# Fitting a nanobody to ribonuclease P protein component 4

A glutamate juts from a helix of archaeal ribonuclease P protein component 4, a negative charge in a site rich in lysine and arginine. This protein is our target, and the binder is a nanobody.

Target sequence: MGRRHVGKRDAKDIARERIETLFGLAEKEALGGSTARAKRYVTLALRLGERHKVRAGHKRTYCPSCYAFFTPPKNLRVRTHNGRVSMTCLECGHIIRYPVKRPRA

Starting nanobody: QLQLVESGGGLVQAGGSMRLSCAASGSLRNYYVGWHRQAPGKQRELVAAIYRSGTSYDDSVKGRFTISRDNTKNTVYLQMNSLKVEDTAVYYCARVDYGEDPWMYWGQGTQVTVSS

Folding the sequences together gives this model.
């Protein structure tokens, strides 16, 4: 009762390649003004990651709430203060706050 | 560790032009890189940023300043035209890695002084 294992690894590699392509398309559409198409490409990429158990990556290039692809400064406001970054999605108002690491002195 | 070195600052008359450079010891490709400035007695403020294929400017410099990047030299530039006395500040570049482990690197700054 054997299944070939080659297809599982090949499927994940194919998924990773498609994810990269989809994020490239999302960026192209967002820069061209097609917000809805960009969101669709982001969501497709994320679904591929979930389906194939691979990390989609590209964290913080898109809004985790509305999935807009960020094209700062048009739809993303970035502020830095006291070692923290605050990113405001101007499409939906979602705010992402996180600390940044600093090199040791 | 990534090092950022600003250069190109100095003294310039109002209405003049100046180009700042931010040389990195590593890649700036696919990172958020910004120019910030700090005038005497004021907080550091972002004036221009570049990320992948997009740029942004604070309203006070829009139309006068242009940020650009040369990935082959790992360098980001700030072209400053029509300089005003209020542009006087120490200018810093910063790189922010927005990946899984976000990092922020600052340069030491370069002084820009605009005289009337």
């Amino acid at each position: 009762m054997g299944r070939r294992h080659v297809g599982k690894r090949d499927a994940k590699d194919i998924a990773r390649e498609r994810i990269e392509t989809l994020f490239g398309l999302a960026e192209k559409e967002a820069l061209g003004g097609s917000t809805a198409r960009a969101k669709r490409y982001v969501t497709l990429a994320l679904r591929l990651g979930e389906r194939h158990k691979v990390r989609a990556g590209h964290k913080r290039t898109y809004c985790p709430s509305c999935y807009a692809f960020f094209t700062p400064p048009k739809n993303l406001r970035v502020r830095t203060h006291n070692g923290r970054v605050s990113m405001t999605c101007l499409e939906c108002g979602h705010i992402i706050r996180y600390p940044v690491k600093r090199p040791r002195a | 560790q990534l090092q950022l070195v600003e250069s190109g600052g100095g003294l310039v008359q109002a209405g003049g032009s100046m180009r700042l450079s931010c040389a990195a010891s590593g890649s700036l490709r696919n990172y958020y890189v910004g120019w910030h400035r700090q005038a005497p007695g004021k907080q550091r403020e972002l004036v221009a940023a570049i990320y992948r294929s997009g740029t942004s400017y604070d309203d006070s410099v829009k139309g006068r300043f242009t940020i650009s990047r040369d990935n082959t030299k790992n360098t980001v530039y700030l072209q400053m035209n029509s300089l005003k006395v209020e542009d006087t500040a120490v200018y810093y570049c910063a790189r922010v890695d927005y990946g899984e482990d976000p990092w922020m690197y600052w340069g030491q700054g370069t002084q820009v002084t605009v005289s009337s």

Every structure and outcome here is computed, and none comes from an experiment. Numbering runs sequentially along each chain, without an antibody scheme. Each step mutates the working design, the best nanobody so far, in its binding loops (CDR1 to CDR3).

## Step 1: Arg52 to Gly, Ser53 to Asp, Tyr98 to Pro

The starting nanobody has no reliable placement on the target, so the contacts of these CDR2 and CDR3 residues are unknown. After the mutations, predicted affinity is lower. The variant cannot be placed either, leaving the loss unexplained.

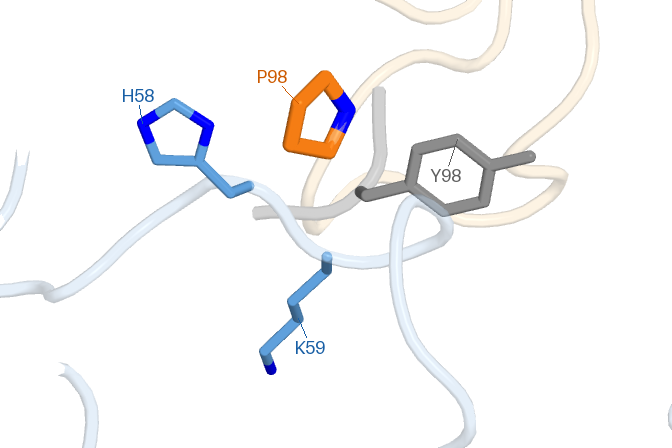
Tyr98 to Pro near target His58 and Lys59, with the old binder overlaid on the new pose, the old side chain gray, the new orange and target residues blue. Here and below, any dashes link polar atoms that lie close in one sampled model; the description keeps to bonds found in a majority of the models.

## Step 2: Ser53 to Gly, Tyr98 to Ser, Trp103 to Glu

CDR2 loses a hydroxyl and CDR3 two aromatic side chains. The computed verdict is reduced binding, again without a dependable structure.

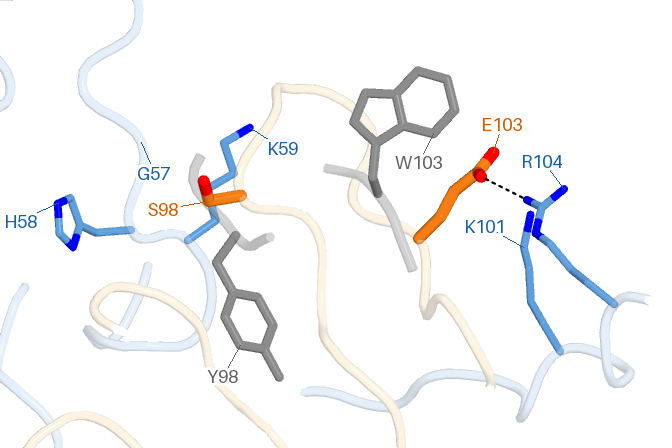
Tyr98 to Ser and Trp103 to Glu, overlaid near target His58, Lys59 and Lys101.

## Step 3: Arg52 to Gly, Tyr98 to Gln, Trp103 to Glu

The same aromatics turn polar while CDR2 gives up a positive charge. Introducing these mutations lowers predicted affinity, and the contacts remain uncertain.

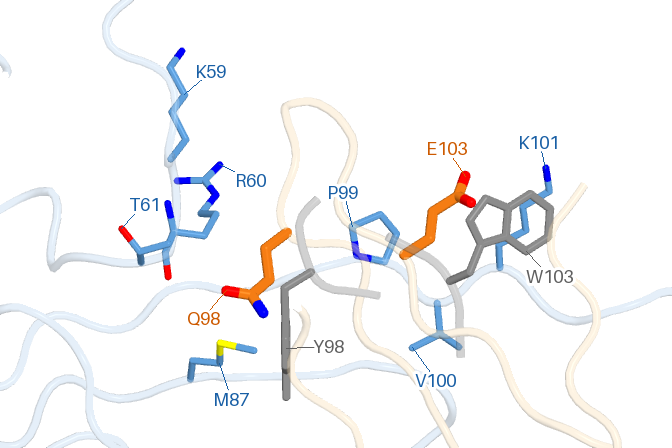
Tyr98 to Gln and Trp103 to Glu near target Lys59, Arg60 and Lys101.

## Step 4: Tyr51 to Ala, Ser56 to Lys, Gly99 to Leu

CDR2 sheds a ring and gains a charge, and CDR3 loses a flexible glycine. According to the model, this likely diminishes binding. No trustworthy pose shows why.

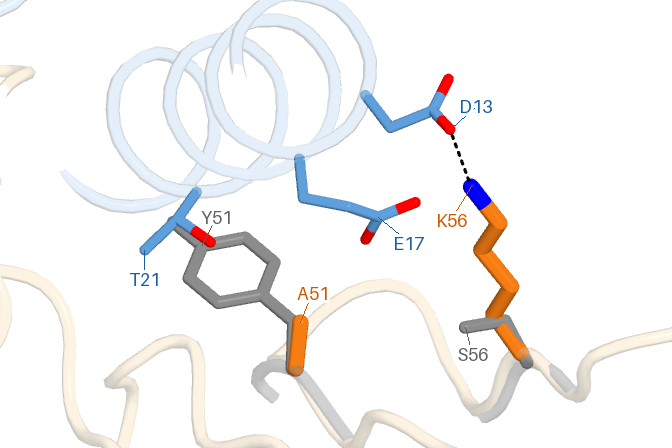
Ser56 to Lys and Tyr51 to Ala, overlaid near target Asp13, Glu17 and Thr21.

## Step 5: Met104 to Gln

A greasy CDR3 side chain becomes a polar one of similar size. Given this mutation, the model expects diminished binding, with no clear structural cause. The start remains the working design.

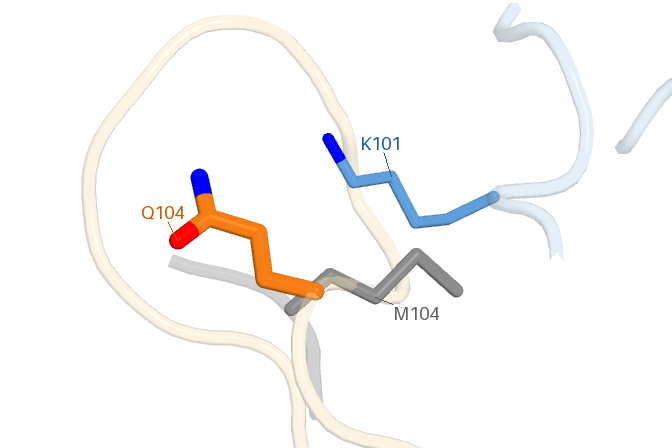
Met104 to Gln, overlaid near target Lys101.

## Step 6: Pro102 to Val

This CDR3 proline has no known partners. The sequence containing valine is predicted to bind far more tightly and becomes the working design.

The nanobody now has a credible pose, with Val102 resting against target Arg60 and Tyr98. Proline restricts the backbone and lacks an amide hydrogen, so replacing it may let the loop adopt a shape that fits.

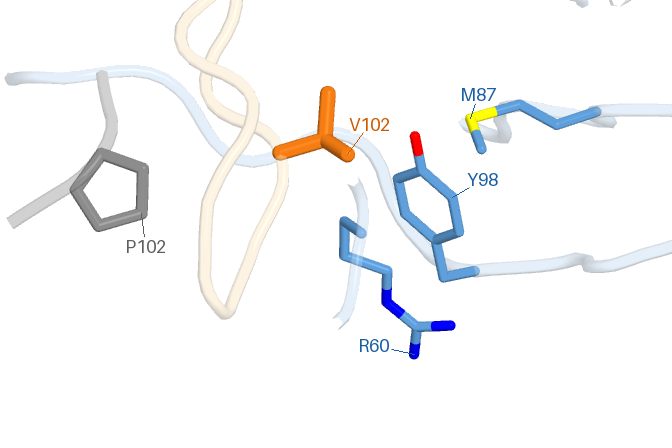
Pro102 to Val, overlaid near target Arg60, Met87 and Tyr98.

## Step 7: Tyr57 to Asn

In CDR2, Tyr57 only grazes target Pro73 and Lys74. After the mutation, predicted affinity is much lower, and the placement becomes uncertain again. Such light contacts don't explain the loss; perhaps the ring supports the nanobody's own loop.

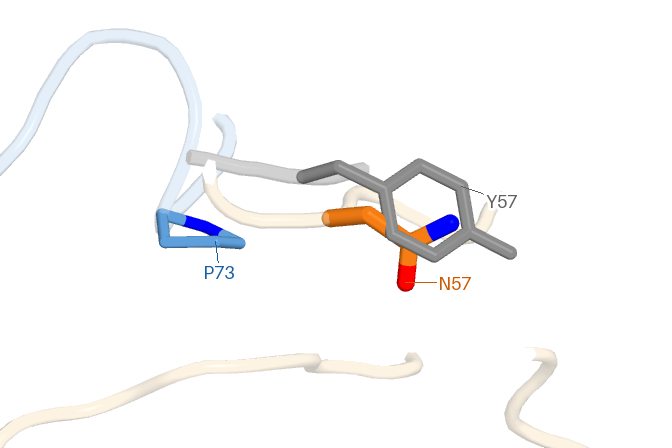
Tyr57 to Asn beside target Pro73.

## Step 8: Arg29 to Ser, Tyr51 to Leu

Arg29 in CDR1 makes no lasting contact, while Tyr51 in CDR2 lies against target Glu27 and hydrogen-bonds to it. The computed verdict is greatly improved binding, and both mutations carry forward.

Leu51 nestles against target Leu31, Thr71 and Pro72, while Ser29 stays unengaged. The binder's Arg52 backbone now hydrogen-bonds to target Glu27, and its Val102 backbone to that of target Lys101, though binder Tyr32 leaves target Pro72. The smaller, nonpolar leucine may let the chains settle closer, but neither mutation is tested alone.

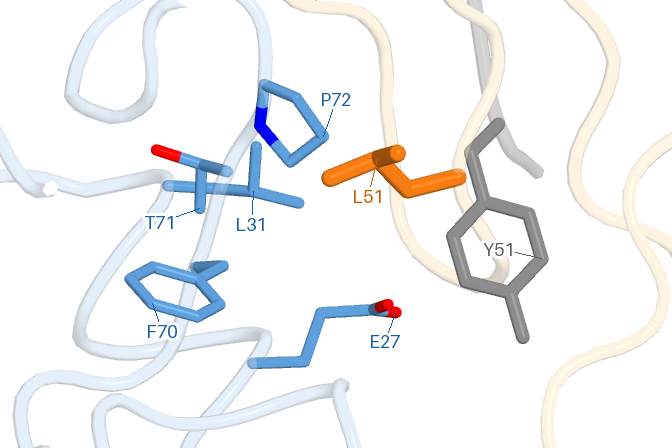
Tyr51 to Leu among target Glu27, Leu31, Thr71 and Pro72.

## Step 9: Leu51 to Arg, Gly54 to Leu

Leu51 occupies that largely nonpolar patch, and nearby Gly54 brushes target Leu31. Introducing the pair sharply lowers predicted affinity.

Arg51 forms a salt bridge with target Glu27 and Leu54 leans on target Leu31, but binder Arg52 and Ser53 lose hydrogen bonds to Glu27. The added bulk probably disrupts a network worth more than the new contacts.

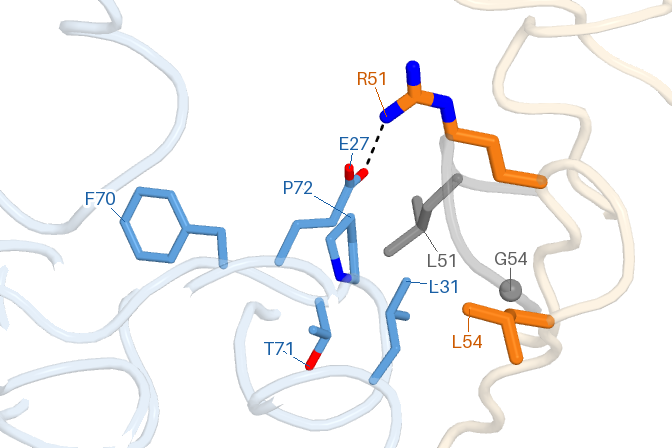
Leu51 to Arg and Gly54 to Leu near target Glu27 and Leu31.

## Step 10: Ala49 to Met, Ser53 to His, Gly99 to Arg

In CDR2, Ala49 skims target Pro72 and Pro73, while Ser53 touches target Lys28 and holds Glu27 through both backbone and side chain. Gly99 in CDR3 has no steady partner. According to the model, the trio likely enhances binding, and it joins the working design.

Met49 presses on target Pro72. His53 keeps the backbone bond and covers target Gly24, Glu27 and Lys28, and Arg99 forms a salt bridge with target Glu20. Binder Leu51 shifts from target Leu31 to Glu27, and binder Tyr98 from target Arg60 to His58. Fuller packing and the new charge pair could both contribute.

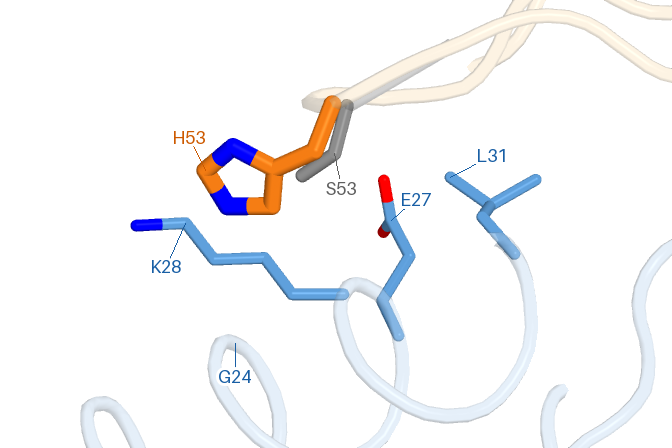
Ser53 to His beside target Gly24, Glu27 and Lys28.

## Step 11: Arg52 to Thr, Ser56 to Ile, Arg99 to Lys

Arg52 and Arg99 pair with target Glu27 and Glu20 respectively, and Ser56 hydrogen-bonds to the target backbone at Thr71 and Pro72. Given these mutations, the model expects greatly diminished binding.

No reliable pose remains. Threonine lacks the charge and isoleucine the hydroxyl, while lysine has less reach, so several anchors may fail together.

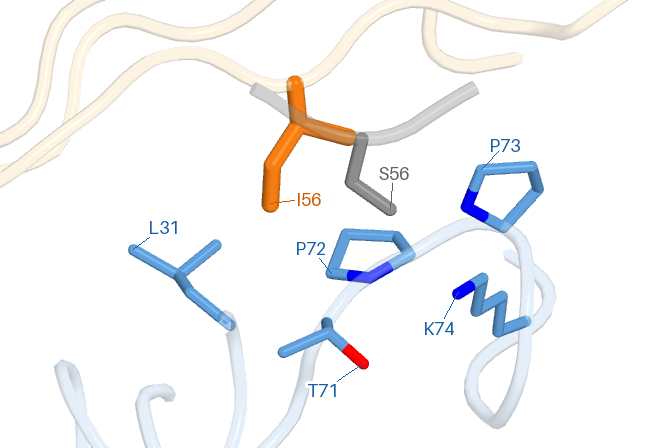
Ser56 to Ile near target Thr71, Pro72 and Pro73.

## Step 12: Met49 to Trp, His53 to Glu

Met49 touches target Pro72, and His53 lies along the helix bearing Glu27. The sequence containing both mutations is predicted to bind far more loosely.

Trp49 still meets Pro72, but Glu53 retains only target Glu27, a like charge. Binder Leu46 also loses its backbone bond to target Val78, although binder Tyr98 gains one to target Lys59. Repulsion and crowding are both plausible causes.

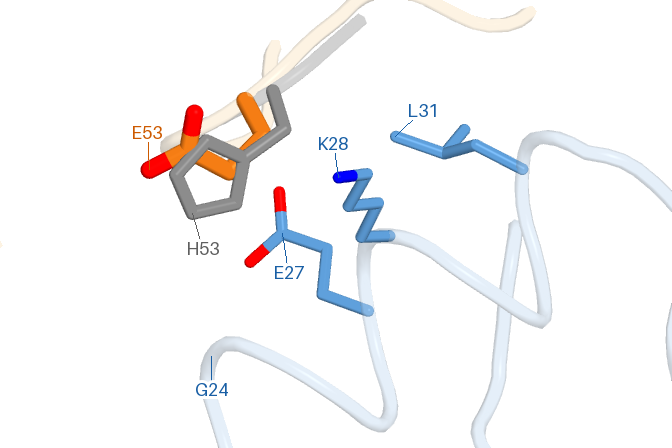
His53 to Glu beside target Gly24, Glu27 and Lys28.

## Step 13: Tyr32 to His, Arg52 to Tyr

Both residues hold target Glu27, Tyr32 from CDR1 by packing and a hydrogen bond, Arg52 by a backbone bond and a salt bridge. After the mutations, predicted affinity is lower.

The hydrogen bonds survive, and Tyr52 rests against the glutamate. The cost may come from the missing salt bridge or the reduced packing of His32.

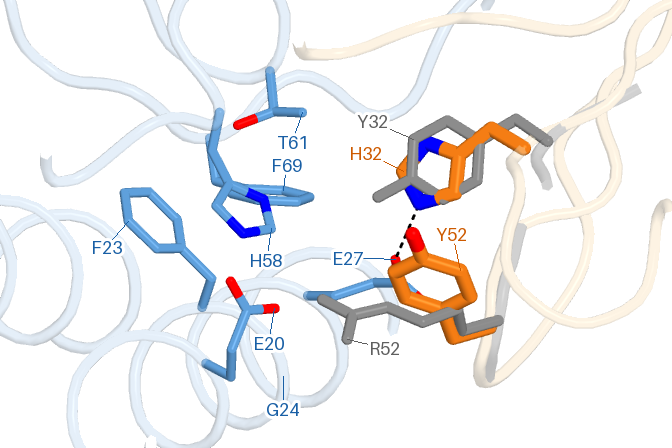
Arg52 to Tyr and Tyr32 to His around target Phe23, Glu27 and Thr61.

## Step 14: Arg52 to Asn, Tyr57 to Leu

Arg52 grips target Glu27, while Tyr57 sits at the fringe by target Pro73 and Lys74. The computed verdict is reduced binding.

The nanobody docks differently, with Asn52 scarcely reaching target Glu27 and Thr61, and Leu57 finding no steady partner. Losing the charge pair may matter, as may losing the ring.

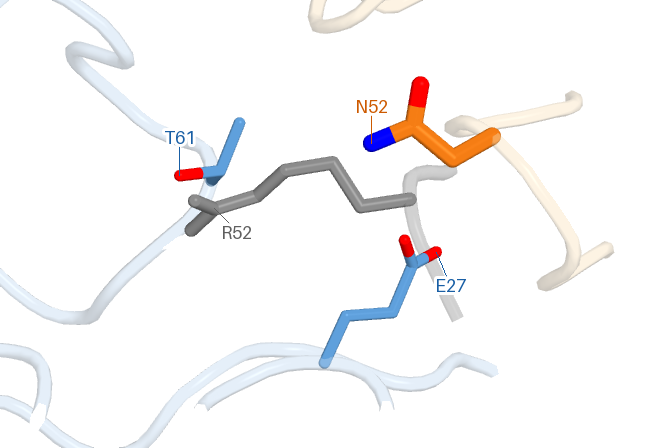
Arg52 to Asn, overlaid near target Glu27 and Thr61.

## Step 15: Asp101 to Glu

Asp101 in CDR3 makes glancing contact with target Lys59 and Arg60. Introducing the longer acid keeps predicted affinity about the same, so the aspartate stays.

Glu101 does form a salt bridge with Lys59. The cost of ordering flexible side chains and stripping their water may cancel the benefit.

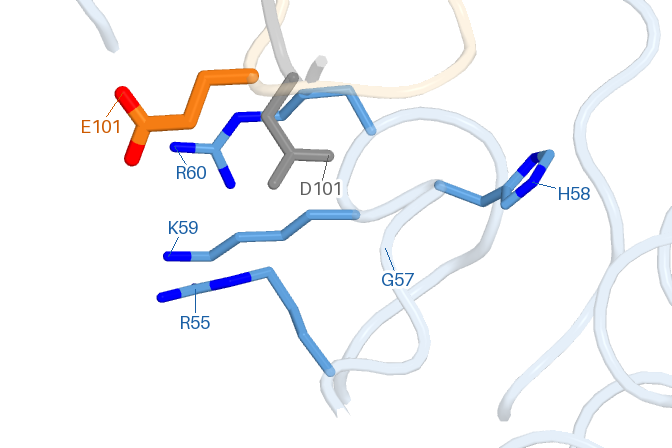
Asp101 to Glu near target Lys59 and Arg60.

## Step 16: Trp103 to Phe

Trp103 in CDR3 rests on target Val85. According to the model, this mutation likely has little effect on binding, and the working design keeps tryptophan.

Phe103 lies against target Lys101 instead, apparently an even trade.

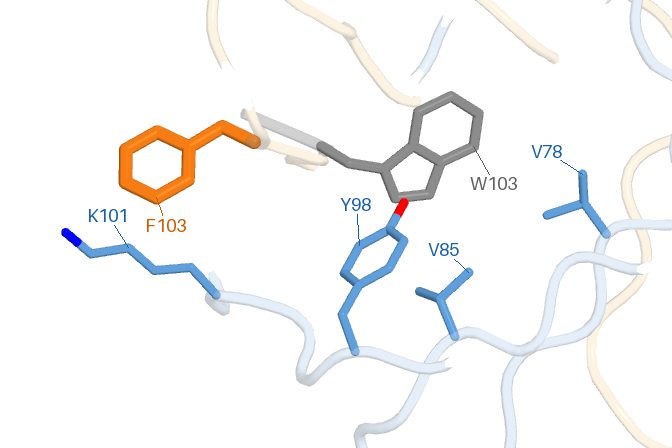
Trp103 to Phe near target Val85 and Lys101.

## Step 17: His53 to Asp, Gly54 to Leu, Trp103 to Glu

His53 covers the target helix, Gly54 grazes its Glu27 and Leu31, and Trp103 meets target Val85. Given these mutations, the model expects much weaker binding.

The nanobody shifts. Asp53 loses steady contact, Leu54 meets target Leu31 and Thr71, and Glu103 lies against target Lys101. Binder Tyr32 and Arg52 lose hydrogen bonds to target Glu27. An acid may again be repelled by that glutamate, though all three mutations could contribute.

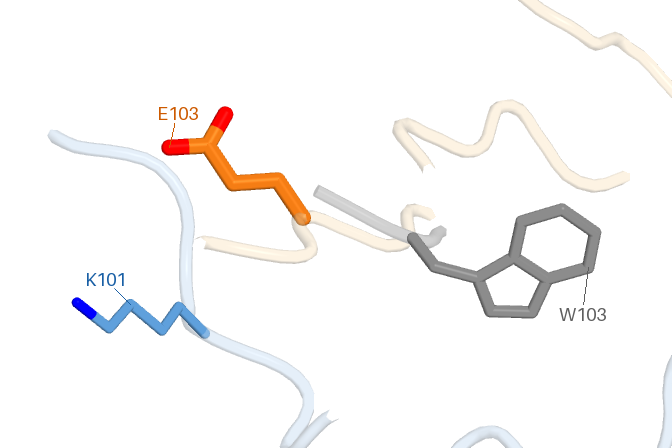
Trp103 to Glu, overlaid near target Lys101.

## What this target wants

The best design is the one from step 10, predicted to bind far better than the start. It carries Arg29 to Ser, Ala49 to Met, Tyr51 to Leu, Ser53 to His, Gly99 to Arg and Pro102 to Val.

Final sequence: QLQLVESGGGLVQAGGSMRLSCAASGSLSNYYVGWHRQAPGKQRELVAMILRHGTSYDDSVKGRFTISRDNTKNTVYLQMNSLKVEDTAVYYCARVDYREDVWMYWGQGTQVTVSS

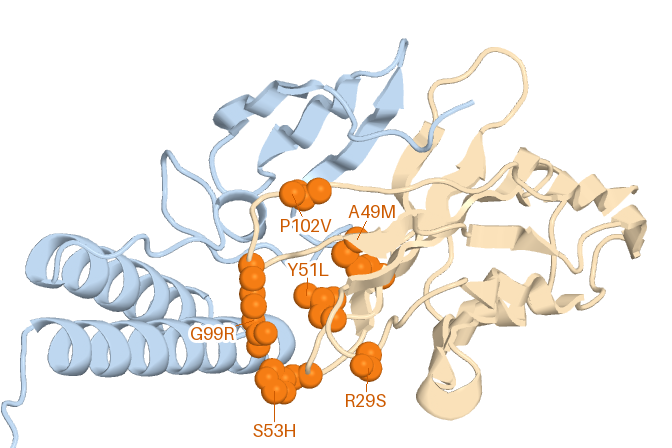
The final complex, with the target pale blue, the binder pale orange and side chains that differ from the start as orange spheres.

The predictions favor surrounding target Glu27 with a hydrogen-bonding ring at binder position 32, leucine at 51, arginine at 52 and histidine at 53, with the CDR2 backbone close enough to bond too. The target's Thr71 to Pro73 loop suits the binder's flexible, nonpolar Met49 and small, polar Ser56.

In CDR3, they favor arginine at 99 opposite target Glu20, valine over proline at 102, and an aromatic at 103. The unmutated framework also contributes: binder Arg44 and Leu46 pair backbones with target Thr80 and Val78, and binder Glu45 forms a salt bridge with target Arg79.

The predictions disfavor acids at binder positions 53 and 103, leucine at 54, and replacing Arg52, although that evidence comes from combined mutations. They also favor keeping Tyr57 despite its light contact, and preserving the hydrogen bonds around target Glu27 over trading them for another salt bridge.